Mutating an antibody Fv against ribosomal protein bL17

The target is bacterial large ribosomal subunit protein bL17: MKNRKLGRDSAHRKALLRNLSTSLIVHGRIETTEKKAMELRSVADKLVTLAKRGDLHARREAAKIVFNVVADEKTGQTALQKLFDEVGPKYADRNGGYTRVIKTEMRRGDAAPMAIIEFV

The starting Fv, with each chain numbered sequentially (H: heavy, L: light, target residues unprefixed), is: VH: EVQLVESGAEVKKPGASVKVSCKASGYTLTDYGMHWVRQAPGQRLEWMGWIRHLSGATKYSQKFQDRVTITRDTSASTAYMELSSLRSEDTAIYYCARLDYIIIITSGDYSARMKDYWGQGTLVTVSS VL: QSALTQPASVSGSPGQSITISCTGTSSDIGNGGYLSWFQQHPGKAPKLMLYDVSKRPSGVSSRFSGSKSGNTASLTISGLQAEDEADYYCSSIASDRTLVFGGGTKLTVL

Predicted complex (target, then binder):
Amino acid sequence: MKNRKLGRDSAHRKALLRNLSTSLIVHGRIETTEKKAMELRSVADKLVTLAKRGDLHARREAAKIVFNVVADEKTGQTALQKLFDEVGPKYADRNGGYTRVIKTEMRRGDAAPMAIIEFV
Amino acid sequence: EVQLVESGAEVKKPGASVKVSCKASGYTLTDYGMHWVRQAPGQRLEWMGWIRHLSGATKYSQKFQDRVTITRDTSASTAYMELSSLRSEDTAIYYCARLDYIIIITSGDYSARMKDYWGQGTLVTVSS
Amino acid sequence: QSALTQPASVSGSPGQSITISCTGTSSDIGNGGYLSWFQQHPGKAPKLMLYDVSKRPSGVSSRFSGSKSGNTASLTISGLQAEDEADYYCSSIASDRTLVFGGGTKLTVL
């Protein structure tokens, strides 16, 4: 069990990517480190692809990534509902490239370049 | 350094149209949205609409949606607001504004930042 | 959507604290919506003073603070100075990036 640190670090990275994915769906754009923004692109592509399919299997797969949070306080729409009801249909005629990354001039500490990731 | 420079003051007759320009420098126009806000003399600020970054999709306030058109020319780094069927109550200062609000997420921590940039305002006078 | 309601004017003496209120709905202020405050001097464009109820952008004095209770947000200016004399607007930014402005409050420094 000497590898608990490594498993914990992996769990923290996975949870961060889930938070980023969920927040990207809710807000449409977010800022994070450039490295995490690049990692998030592939996750977002997977989620949009699932949302374009729209079947029960796709919803269950997306639910493994997208947290159960409210996206629209006025309607009670969840992030998962927003993904399937709004994001998927928006990209019905597009094959890939659902996000872009914009490098920002803001720096986090000494080391981490920052970027905005957003749905196109 | 980010700057927004608007076109000069205009005098129009009722029924005409006006097109105000907003030249952006210090950033790529498609990276950030552009809002248009007006203010009649002695009156409140009124949001008219915006053009979304990258896609160029627009959203208009319900009050103006039938008369306002917001566009941009990315090669000229310039946004435009056109208001048609002008009335005397359209006499106002028209501002372009970049109102950046972004959620920042690192290591599970959530924060936000907001920064504003405004044009100098364009006086449009509608009189007979 | 509801208009944001502000008092037409407030006044204070140098060195005092004043508070400007902004009342809306639960969707504008209470349970959601992004709440900002803008300062506008005569003949000038507005300037962001607070966002997310109480956060200050870089370069804004800590004399400006914000709070919210129920459907009412408040801007407080402590240590009032002559240059604080201006119009103040609250605004709400919905999740779809639409803006609503309050009617504005003229602050007079006596």

All structures and binding outcomes here are computed predictions, with no measurements behind them.

1. H:Ile105Met changes a CDR-H3 residue that rests against Leu20 and Ile30 and makes backbone hydrogen bonds to Glu31 and Thr32. With this mutation, the binder's predicted hold on the target loosens. Methionine keeps the backbone bonds but trades Ile30 for Asn19 and Ser23 on the helix, and H:Ile102 also loses Ile30. The longer side chain probably fits less well between helix and strand, and isoleucine stays.

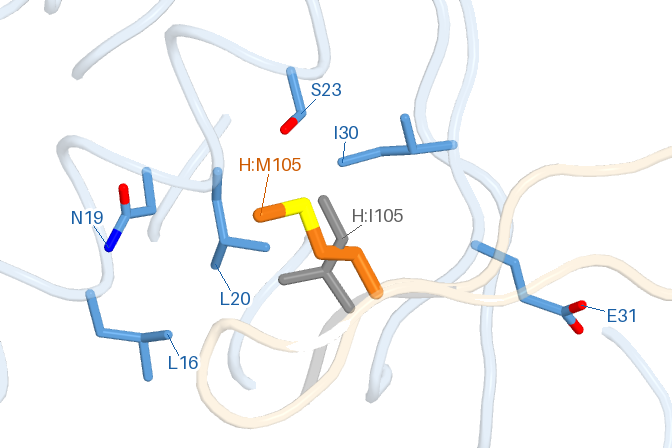
H:Ile105Met is shown with the old side chain gray, the new one orange, and target residues including Asn19, Leu20, Ser23 and Ile30 blue. Dashes in these pictures mark polar contacts in a single prediction; only those that persist from model to model count as bonds in the text.

2. In the baseline, H:Asp31 salt-bridges Arg100, contacts Ile102 and makes a backbone hydrogen bond to Arg29; H:Tyr32 grazes Arg29, Thr104 and Ile116; and H:Ile105 meets Leu20 and Ile30. Consider H:Asp31Arg/Tyr32Gln/Ile105Gln, which tends to worsen predicted binding greatly. No reliable pose emerges, and the variant is dropped. Repulsion from Arg100 is plausible, but no single mutation can be blamed.

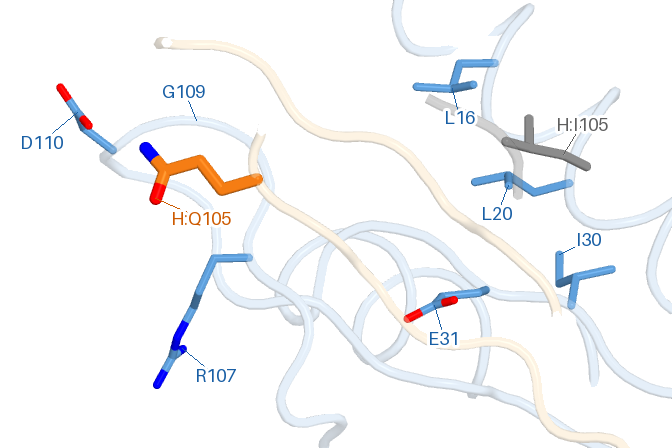
H:Ile105Gln is overlaid on the baseline pose near Leu20, Ile30 and Glu31.

3. H:Asp31Glu/H:Arg113Pro/L:Arg97Lys replaces the salt-bridge partners of Arg100 and Glu31, plus a light-chain residue without lasting target contact. With these installed, the Fv is expected to prove a far inferior binder. It cannot be placed reliably, so the baseline stands. Proline cannot form a salt bridge and may distort CDR-H3, though its effect is not isolated.

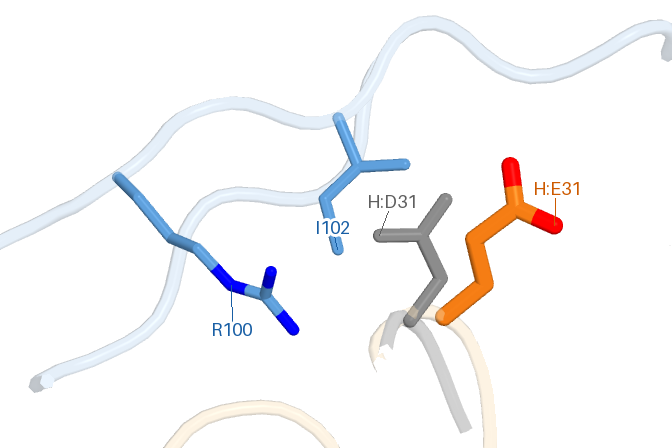
H:Asp31Glu is overlaid on the baseline pose beside Arg100 and Ile102.

4. H:Ser107Leu enlarges a CDR-H3 residue that only brushes Leu16. With leucine, the modelled hold loosens sharply. The pose becomes uncertain, perhaps because this site has little room for a hydrophobic group, and serine stays.

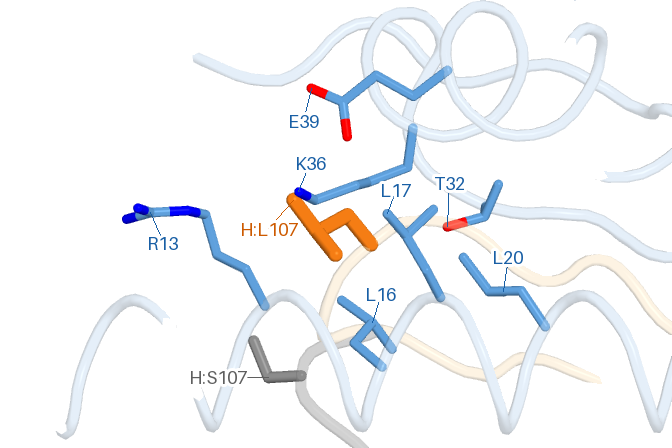
H:Ser107Leu is overlaid on the baseline pose near Leu16, Leu17 and Leu20.

5. H:Tyr110 in CDR-H3 hydrogen-bonds to Ser23. Consider H:Tyr110Glu, which tends to improve predicted binding. Glutamate bonds to both Ser23 and His27, while H:Thr106 gains contact with Met114. A carboxylate seems well suited to this polar face of the helix. This variant becomes the baseline.

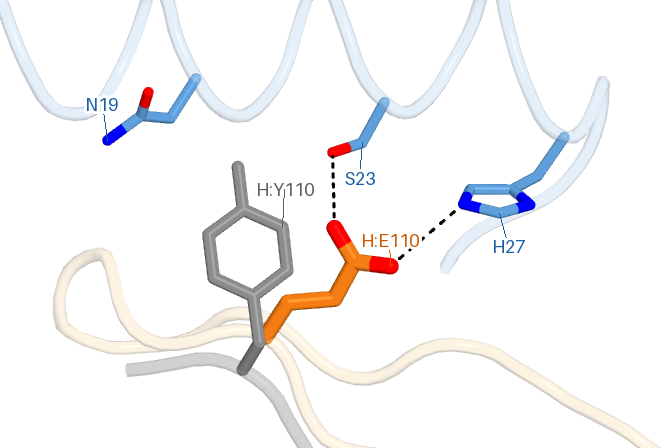
H:Tyr110Glu is shown with Asn19, Ser23 and His27.

6. H:Asp31Ser removes the CDR-H1 charge that pairs with Arg100. With serine installed, the Fv is predicted to prove a much poorer binder. The backbone bond to Arg29 survives, but the salt bridge becomes a hydrogen bond and the Ile102 contact disappears. The pose shifts, rearranging nearby contacts and costing H:Thr30 its backbone bond to Arg100. Aspartate probably anchors this loop, and it is retained.

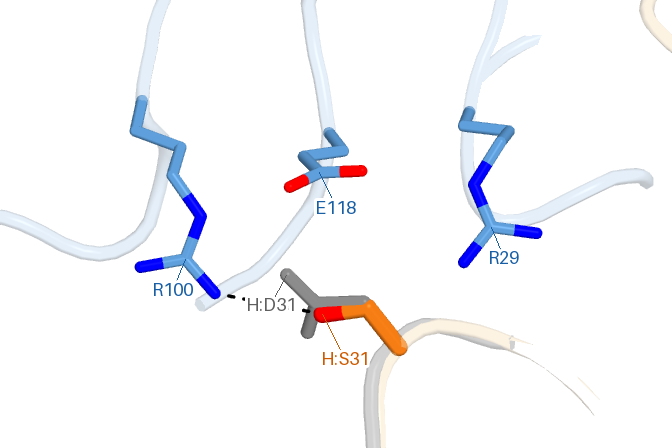
H:Asp31Ser is shown with Arg29, Arg100 and Glu118, the old binder overlaid on the new pose.

7. H:Ile102Val shortens a CDR-H3 side chain lying across Arg29, Ile30, Glu31 and Ile116. With valine, the computed hold is essentially unchanged. Only Ile30 and Glu31 remain in contact, suggesting that isoleucine's extra reach adds little. The mutation is not carried forward.

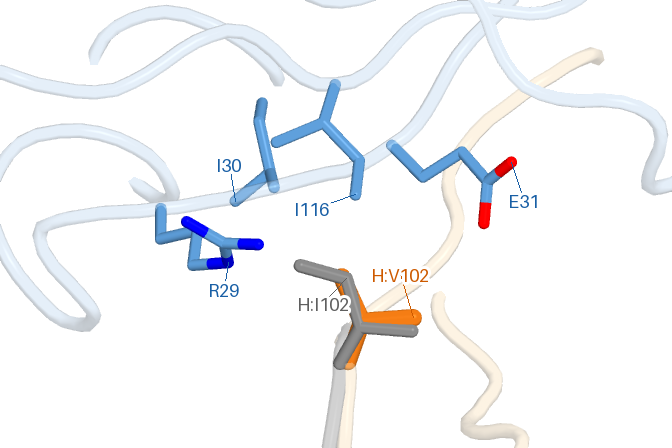
H:Ile102Val is shown with Arg29, Ile30, Glu31 and Ile116.

8. H:Ser107 lies just within reach of Leu16. Consider H:Ser107Val, which tends to worsen modelled binding. Valine still only skims Leu16, while H:Thr106 loses Met114 and H:Glu110 loses its bond to Ser23. Together with the leucine result, this suggests the loop prefers something small and polar here, and serine remains.

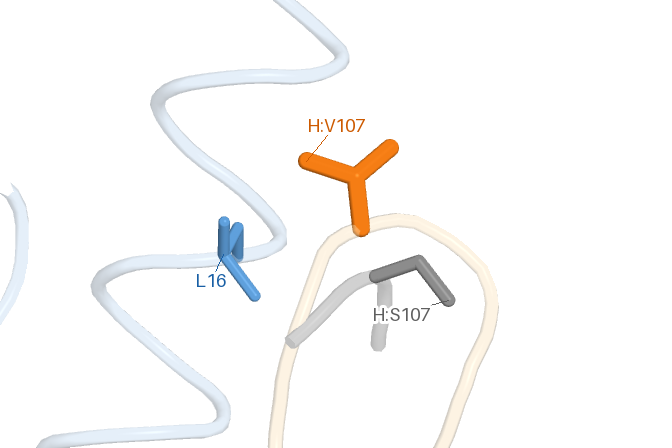
H:Ser107Val is shown beside Leu16.

9. H:Ile105Val trims a side chain that, in the current baseline, leans on Leu20. With valine installed, the Fv is expected to prove a superior binder. Valine meets Leu20 and Ile30 and keeps the backbone bonds to Glu31 and Thr32. H:Glu110 settles against His27, although H:Ile102 loses Ile30 and H:Thr106 loses Met114. A compact branched residue may let the loop seat better. This is the new baseline.

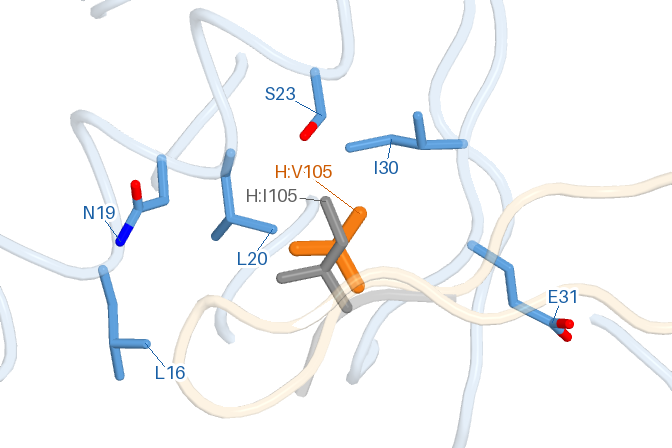
H:Ile105Val is shown with Leu20, Ile30 and Glu31.

10. H:Leu54Ile/Ile103Asn/Glu110Phe alters residues that respectively touch Arg100 and Val120, lie against His27, and hydrogen-bond to Ser23 and His27. With these mutations, the predicted hold loosens greatly. H:Ile54 adds contact with Glu118 and H:Asn103 bonds to His27, but H:Phe110 merely rests on Asn19. Losing glutamate's hydrogen bonds is a likely contributor, though the mutations are not separated. None is kept.

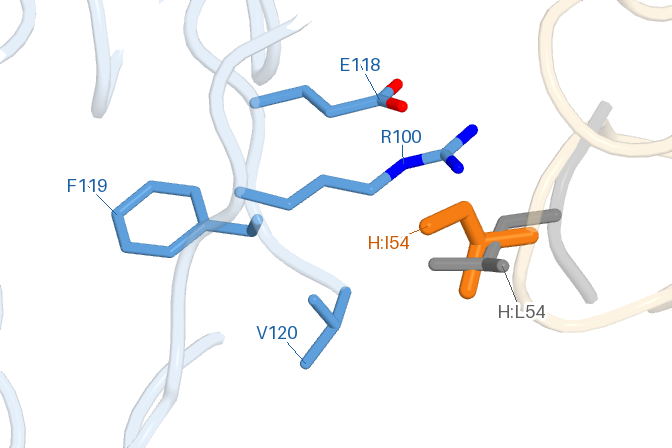
H:Leu54Ile is shown with Arg100, Glu118, Phe119 and Val120.

11. H:Ala57 in CDR-H2 makes no consistent contact with the target. Consider H:Ala57Glu, which tends to leave predicted binding alone. Glutamate finds no stable partner either, which probably explains the indifference, and the baseline keeps alanine.

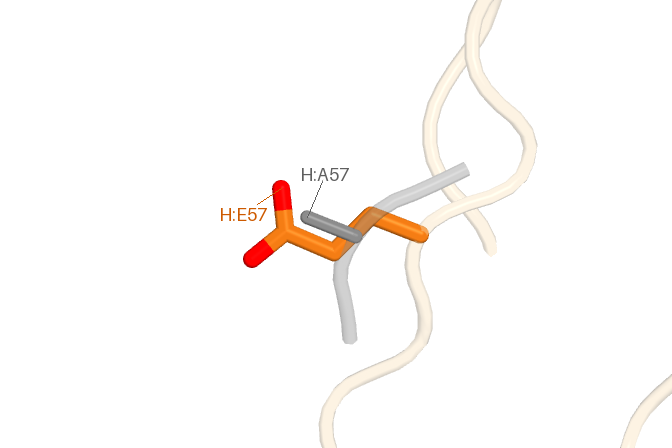
H:Ala57Glu is shown with no target residue near enough to draw.

12. H:Tyr117Leu changes a residue at the base of CDR-H3 that does not regularly reach the target. With leucine installed, the Fv is predicted to prove an inferior binder. Leucine likewise stays out of contact; elsewhere H:Tyr32 loses Ile116 and H:Ile102 regains Ile30. These contacts do not clearly explain the result. Tyrosine stays.

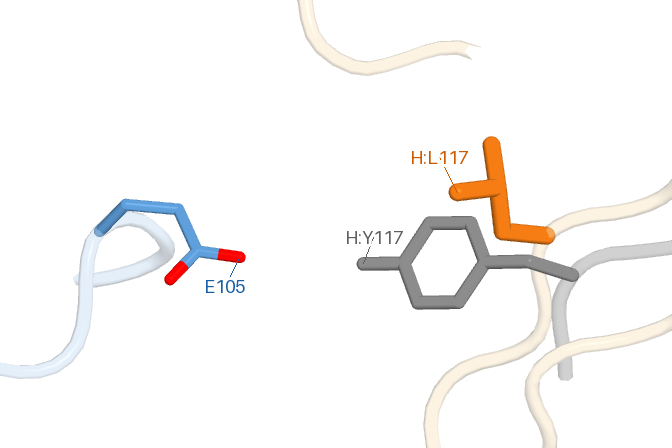
H:Tyr117Leu is shown with Glu105.

13. H:Leu29Phe/Leu54Phe/Ala57Glu spans CDR-H1 and CDR-H2; of the old residues, only H:Leu54 consistently touches the target, at Arg100 and Val120. With these mutations, the computed hold tightens. H:Phe54 keeps those partners, H:Phe29 stays out of contact, and H:Glu57 now salt-bridges Lys90. H:Arg52 gains a salt bridge to Glu118 and a bond to the Phe119 backbone, though it nears the like-charged Lys90. Meanwhile H:His53 releases Arg29 and H:Tyr32 releases Ile116. Since H:Ala57Glu alone is neutral, one or both phenylalanines may reposition CDR-H2. All three mutations enter the baseline.

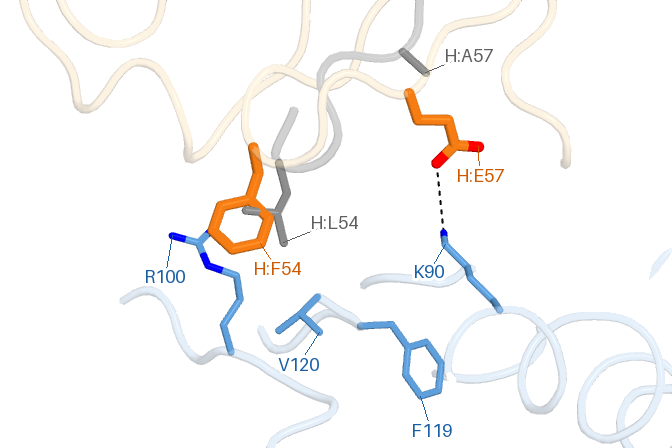
H:Leu54Phe/Ala57Glu is shown with Lys90, Arg100, Phe119 and Val120.

14. L:Tyr34 in CDR-L1 hydrogen-bonds to His27. Consider L:Tyr34Leu, which tends to leave modelled binding about where it was. Leucine has no lasting target contact, so the bond appears dispensable, perhaps because the heavy chain also engages His27. The baseline keeps tyrosine.

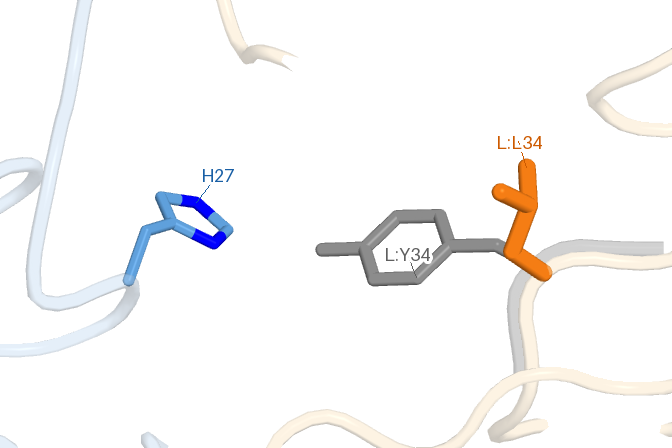
L:Tyr34Leu is shown with His27.

15. H:Val105Phe enlarges the residue that sits against Leu20 and makes backbone bonds to Glu31 and Thr32. With phenylalanine installed, the Fv is expected to prove a far inferior binder. No dependable pose results. Crowding is the likely cause, consistent with valine outperforming isoleucine and methionine falling short of it. Valine stays.

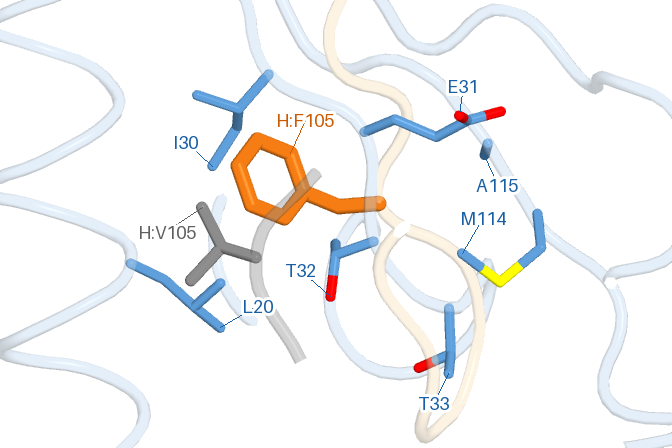
H:Val105Phe is overlaid on the baseline pose near Leu20, Ile30, Glu31 and Thr32.

16. H:Phe54Lys/Thr106Ile/Arg113Lys replaces the ring against Arg100 and Val120, a threonine skimming Thr32, Arg107 and Met114, and the salt-bridge partner of Glu31. With these mutations, the predicted hold loosens drastically. The binder's placement is unresolved. Lysine beside Arg100 could be repelled, but the cause cannot be assigned, and the variant is discarded.

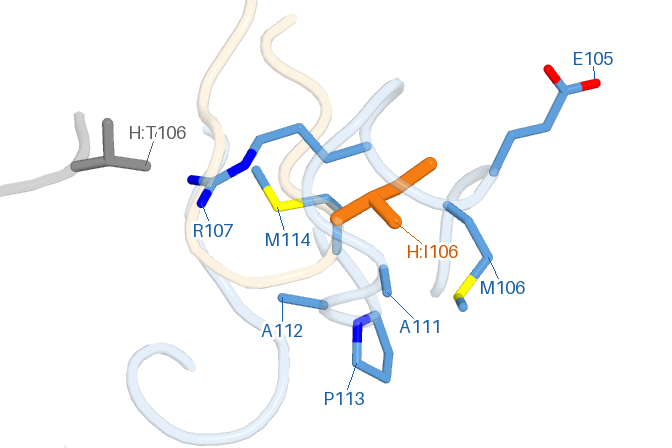
H:Thr106Ile is overlaid on the baseline pose near Arg107, Pro113 and Met114.

The best design overall is variant 13, which carries H:Leu29Phe/Leu54Phe/Ala57Glu/Ile105Val/Tyr110Glu and has a confidently modelled interface. It is predicted to bind far better than the starting Fv: VH: EVQLVESGAEVKKPGASVKVSCKASGYTFTDYGMHWVRQAPGQRLEWMGWIRHFSGETKYSQKFQDRVTITRDTSASTAYMELSSLRSEDTAIYYCARLDYIIIVTSGDESARMKDYWGQGTLVTVSS VL: QSALTQPASVSGSPGQSITISCTGTSSDIGNGGYLSWFQQHPGKAPKLMLYDVSKRPSGVSSRFSGSKSGNTASLTISGLQAEDEADYYCSSIASDRTLVFGGGTKLTVL

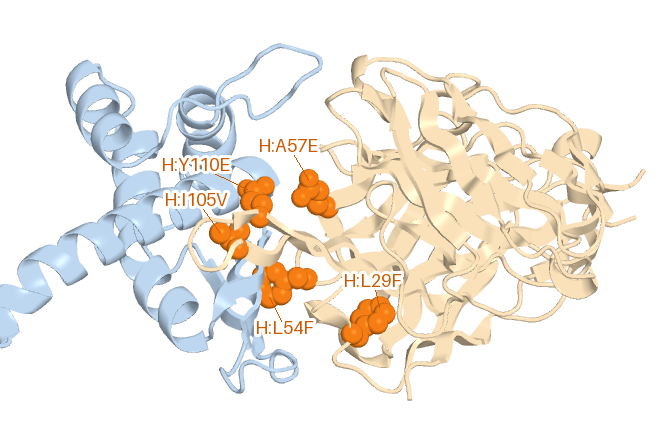
The whole final complex is shown with the target pale blue, the binder pale orange, and side chains differing from the start as orange spheres.

Against this target, the predictions favor a CDR-H3 that pairs its backbone with the strand at Glu31, through H:103 and H:105. H:105 does best with compact valine against Leu20, and H:110 with glutamate bonding to Ser23 and His27. H:102 accepts isoleucine or valine. H:Arg113 supplies a salt bridge to Glu31, although its value is never tested alone.

Outside CDR-H3, they favor aspartate at H:31 opposite Arg100. They also favor, as a set, phenylalanine at H:29, phenylalanine at H:54 against Arg100 and Val120, and glutamate at H:57 facing Lys90. They argue against long or bulky side chains at H:105, larger hydrophobic ones at H:107, removing the charge at H:31, and replacing H:Tyr117 with leucine, even though that residue makes no regular contact with the target.